Designing a nanobody against ribosomal protein uL29

The target is uL29, a protein of the large ribosomal subunit, from the Terrabacteria group. Its site is a helical surface that mixes exposed hydrophobic side chains with polar and charged ones.

Target sequence: MRPQEIRALSDVELQARLRSVQEELFNLRFQMAIGQLQNYNRLTELKRDIARLKTEMRMRELRRQSA

Starting nanobody: QVQLVESGGGSVQAGGSLRLSCAASGVTSSIEYMGWFRQAPGKQREFVAAIDISTGLTYYADSVKGRFTITRDNAKNTMYLQMDSLKPEDTAVYYCNALAALGPNYYRAYWGQGTQVTVSS

All structures and outcomes here are computed, and none has been checked by experiment. Residues are numbered sequentially along each chain, not by an antibody scheme. Every change is in the binder, and each variant is built on and compared with the incumbent, the best design so far.

Binder A50 in CDR2 rests against target F26, while binder Y106 in CDR3 grazes target M32. What do A50M and Y106L do together?

Result: Predicted binding is about the same, so the incumbent stays. Both new residues keep the old contacts, though binder Y59 loses its packing on F26. There seems to be room for methionine, but no net benefit.

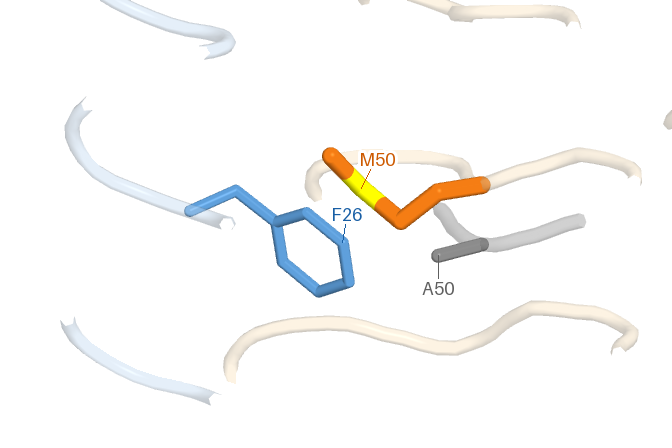
A50M beside target F26, with the old side chain gray, the new one orange and target residues blue. Throughout, dashed lines are the polar contacts of just the one model drawn; the text counts only contacts that most of the models share.

Binder E32 in CDR1 forms a salt bridge with target R29. What follows from E32Q?

Result: The variant comes out far behind in the prediction and cannot be placed reliably. Glutamine keeps the shape but drops the charge, which suggests that attraction to R29 matters.

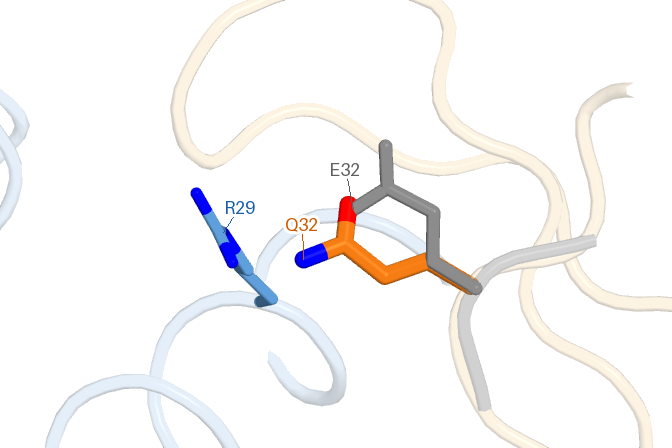
E32Q overlaid on the incumbent's pose, with target R29.

Binder L57 in CDR2 lies against target Q22, and binder N105 in CDR3 hydrogen-bonds to target K47. How does L57H with N105W fare?

Result: Predicted binding is much weaker, with no dependable pose. Tryptophan may be too bulky for a polar contact, but histidine could also be responsible.

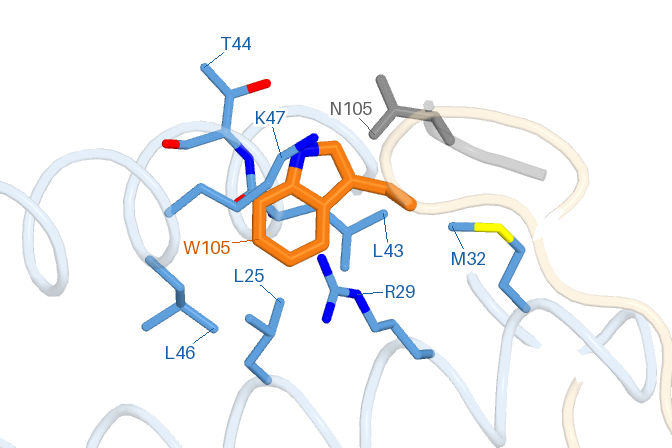
N105W overlaid on the incumbent's pose, with target R29, T44, K47 and their neighbors.

In the binder's CDR3, L99 packs against target F26 and F30, while Y107 lies on target R29, M32 and A33 and hydrogen-bonds to R29. What about L99F with Y107E?

Result: The pair is expected to hurt badly, and the binding mode becomes uncertain. Glutamate might pair with R29, but it probably cannot replace a ring spread over methionine and alanine. The larger F99 may contribute too.

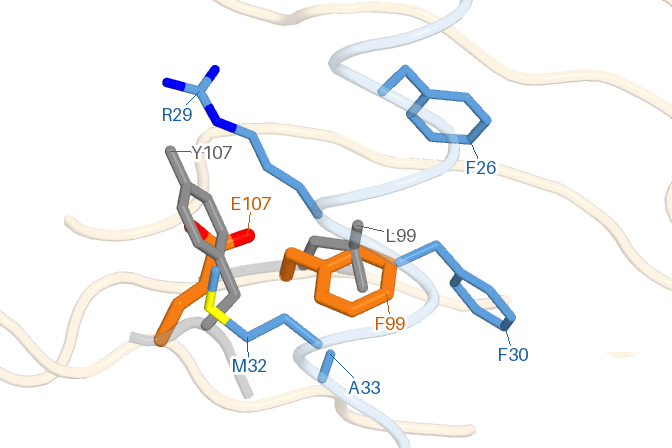
L99F and Y107E overlaid on the incumbent's pose, with target F26, R29, F30, M32 and A33.

Binder Y59 in CDR2 covers target Q22, E23 and F26. What happens when Y59R accompanies Y107K, which replaces the tyrosine on R29, M32 and A33?

Result: This variant falls far behind in the prediction, without a trustworthy pose. Two aromatic rings are gone, and lysine near target R29 may be repelled.

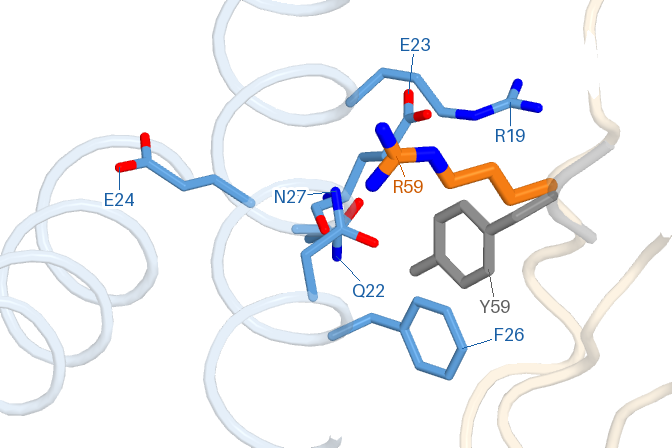
Y59R overlaid on the incumbent's pose, with target Q22, E23, F26 and nearby residues.

Binder L99 and Y107 together cover the target from F26 to A33. How do L99H and Y107S compare?

Result: Much weaker binding is predicted, and no clear pose emerges. Both changes give up hydrophobic surface, a plausible cost, although their shares cannot be separated.

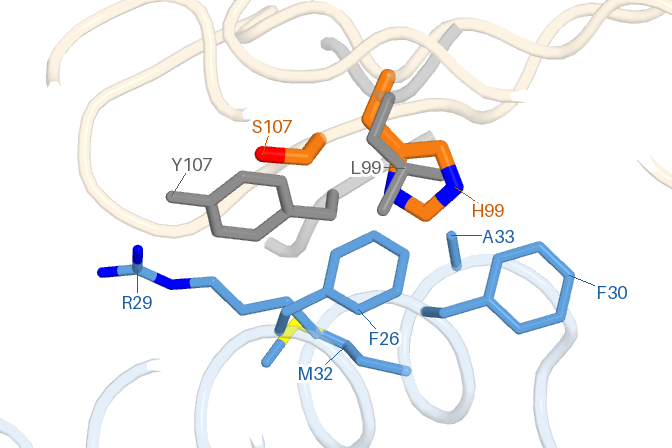
L99H and Y107S overlaid on the incumbent's pose, with target F26, R29, F30, M32 and A33.

Binder A50 faces the ring of target F26. What is the effect of A50Q?

Result: It is expected to hurt greatly, leaving the binder's placement in doubt. Since the similarly sized methionine was tolerated, burying a polar amide is a likelier problem than bulk.

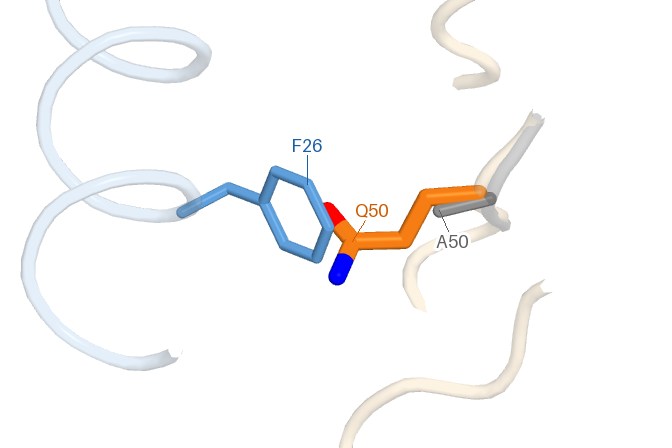
A50Q overlaid on the incumbent's pose, with target F26.

Binder L99 sits against target F26 and F30. What does L99T do alone?

Result: Predicted binding is weaker, and the incumbent stands. The binder shifts, putting T99 on target M32. Binder E32 gains a salt bridge to target K47, and binder F37 reaches target A33 and I34. Lost are the hydrogen bonds from binder Y33 to target R29 and binder T58 to target R19, and A50's packing on F26. Threonine may be too short or polar to replace leucine.

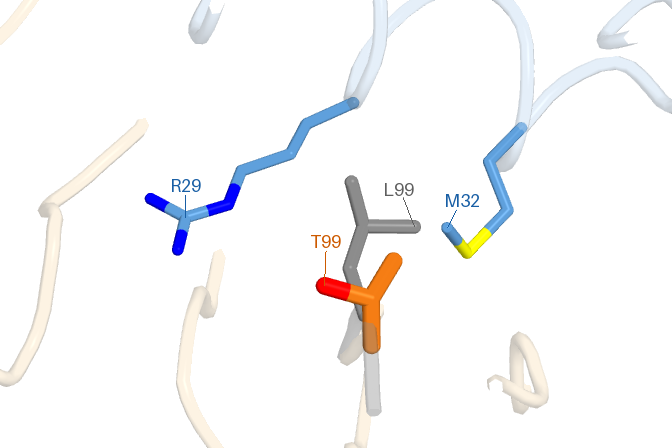
L99T with target R29 and M32, the old binder overlaid on the new pose.

Binder Y33 in CDR1 packs against target F26 and R29 and hydrogen-bonds to R29. Where does Y33Q lead?

Result: It comes out ahead in the prediction and becomes the incumbent. Q33 touches only R29, and the binder shifts. Binder E32 adds a salt bridge to target K47, and binder F37 gains target A33 and I34, while binder A50, T58 and Y59 lose contacts with target F26, R19 and Q22 respectively. Removing the ring may let the binder settle into a better fit. L99T produced the same gains, however, so they alone do not explain the outcome.

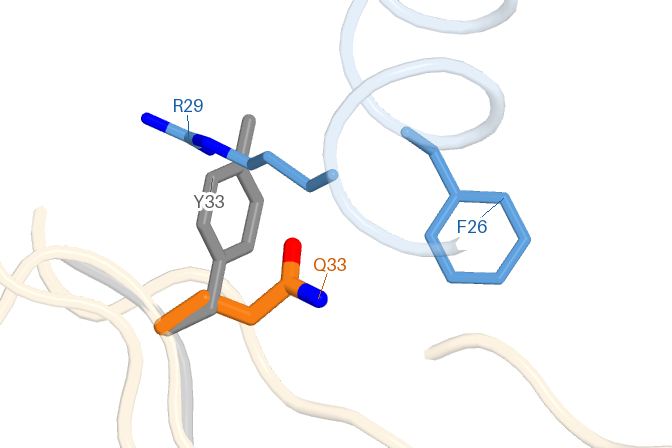
Y33Q with target F26 and R29, the old binder overlaid on the new pose.

In this pose, binder L99 lies on target R29, M32 and A33. Binder Y107 packs against target M32, Y40 and L43 and hydrogen-bonds to T44. What do L99E and Y107H bring?

Result: Predicted binding is far weaker. Both keep their packing partners, and E99 adds a hydrogen bond to the backbone of A33. But H107 lacks the bond to T44, binder N105 loses contacts with target N41 and T44, and binder F37 leaves target I34. The missing tyrosine hydroxyl or a partly buried charge could be the cause.

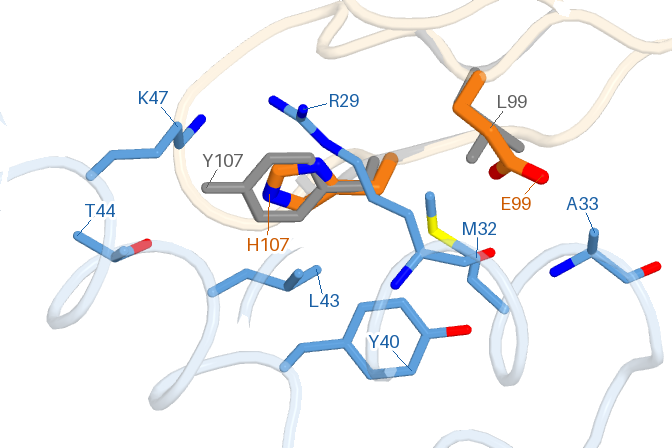
L99E and Y107H with target R29, M32, A33, Y40, L43, T44 and K47.

Binder E32 now forms salt bridges with both target R29 and K47. How does E32R fare?

Result: It lands far behind in the prediction, with no reliable pose. Arginine puts a positive charge between two others. Together with E32Q, this points to a need for an acid here.

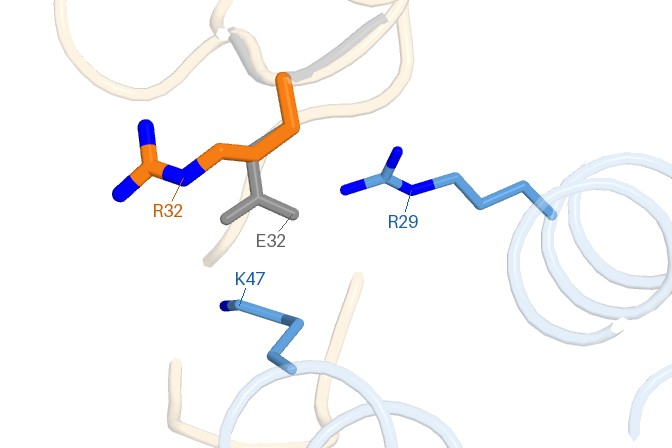
E32R overlaid on the incumbent's pose, with target R29 and K47.

Binder Q33 touches target R29, and binder Y59 rests on target F26. What comes of Q33L with Y59Q?

Result: The combination is expected to hurt considerably. L33 reaches F26 and F30 as well as R29, and Q59 stays on F26. Binder A50 and D52 also gain F26, but binder F47 loses it, and binder F37 and N105 lose contacts with target A33 and N41. The new packing may come at the expense of the surrounding fit.

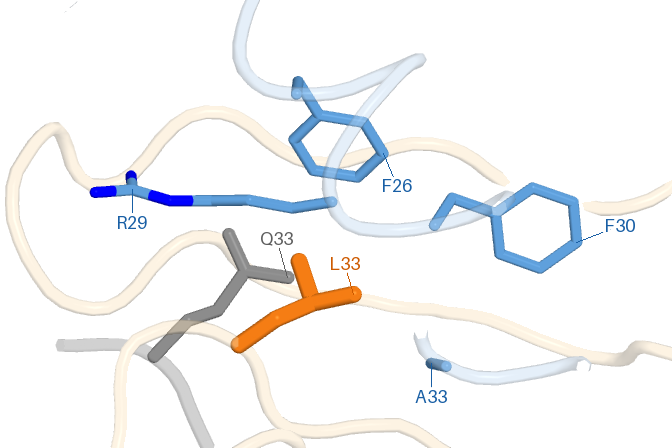
Q33L with target F26, R29, F30 and A33.

Binder Q33 and L99 both contact target R29, with L99 also covering M32 and A33. What if Q33L is paired with L99P?

Result: Binding is predicted to be much weaker. L33 adds F26 and binder E32 packs on R29, while P99 loses A33. Proline may distort CDR3, but Q33L appears in both this variant and the previous one and could share the blame.

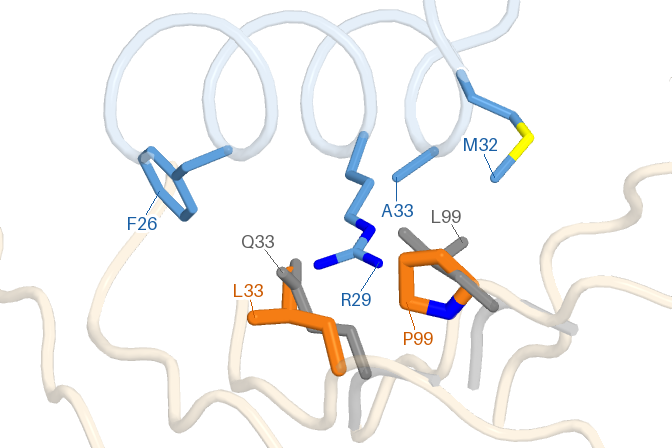
Q33L and L99P with target F26, R29, M32 and A33.

Binder D52 in CDR2 forms a salt bridge with target R29, and binder Y59 packs on target F26. What do D52S and Y59R do?

Result: The prediction puts them far behind. S52 makes no lasting contact, and binder L57 leaves target Q22. R59 keeps F26 and gains a salt bridge to target E23, which apparently cannot make up for the losses.

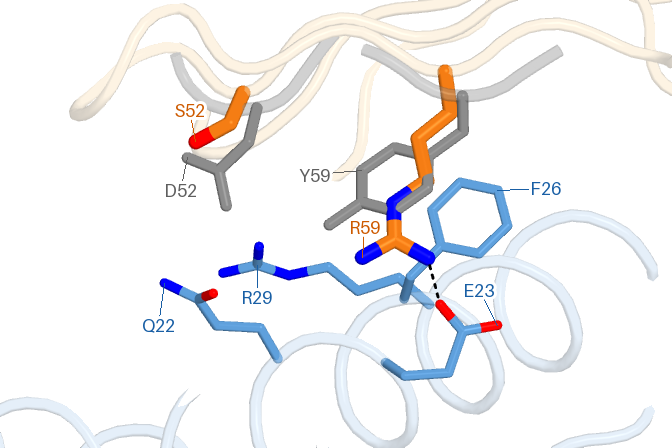
D52S and Y59R with target Q22, E23, F26 and R29.

Binder A101 in CDR3 only brushes target K47. What does A101Q do?

Result: Predicted binding is essentially unchanged, and the incumbent remains. Q101 hydrogen-bonds to K47, but a neutral bond may gain little over contact with water.

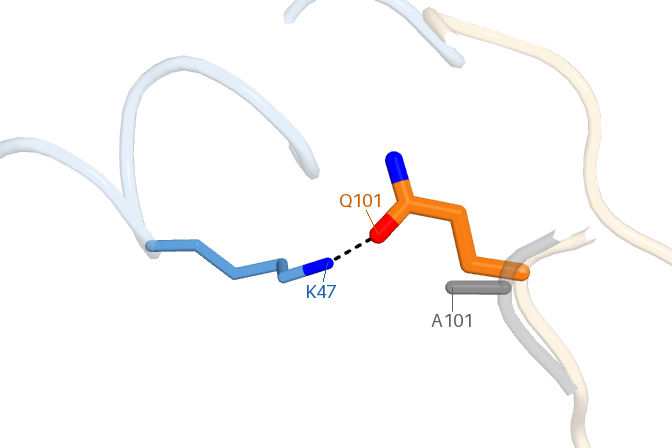
A101Q with target K47.

Binder T55 in CDR2 grazes target Q22 and K54, and binder A101 again starts at the edge of target K47. How does T55S with A101E fare?

Result: Predicted binding is stronger, and both changes are kept. S55 only skims K54, while E101 forms a salt bridge with K47. Given the result with glutamine, the charge is a plausible reason, though neither change was tested alone.

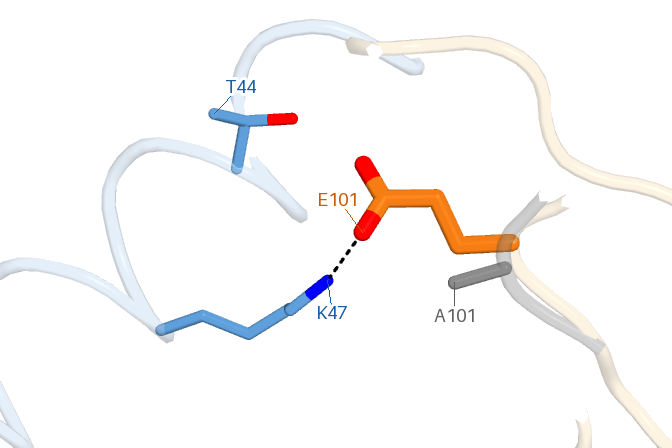
A101E with target T44 and K47.

The best design overall carries Y33Q, T55S and A101E. It comes out far ahead of the start in the prediction, with a confidently modelled interface.

Final sequence: QVQLVESGGGSVQAGGSLRLSCAASGVTSSIEQMGWFRQAPGKQREFVAAIDISSGLTYYADSVKGRFTITRDNAKNTMYLQMDSLKPEDTAVYYCNALAELGPNYYRAYWGQGTQVTVSS

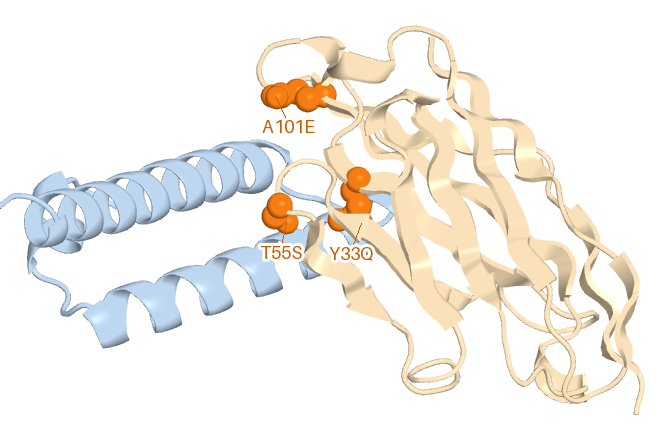
The final complex, with the target pale blue, the binder pale orange and side chains that differ from the start as orange spheres.

The predictions favor acids facing target R29 and K47: binder E32 between them, D52 at R29 and E101 at K47. The evidence is clearest at position 32, where both an amide and a positive charge are strongly disfavored. At binder position 33, glutamine is preferred to tyrosine.

They also favor keeping hydrophobic cover over target F26, F30, M32, A33 and I34, supplied by binder L99, Y59 and framework F37, F47 and W111. Binder Y107 packs on target M32, Y40 and L43 and hydrogen-bonds to T44 and K47, while binder N105 bonds to target N41 and T44. Every variant replacing Y107, N105 or Y59 falls behind, though always with a second change present. The predictions argue against glutamine at binder position 50, against trading away L99, and against adding contacts at the cost of existing ones.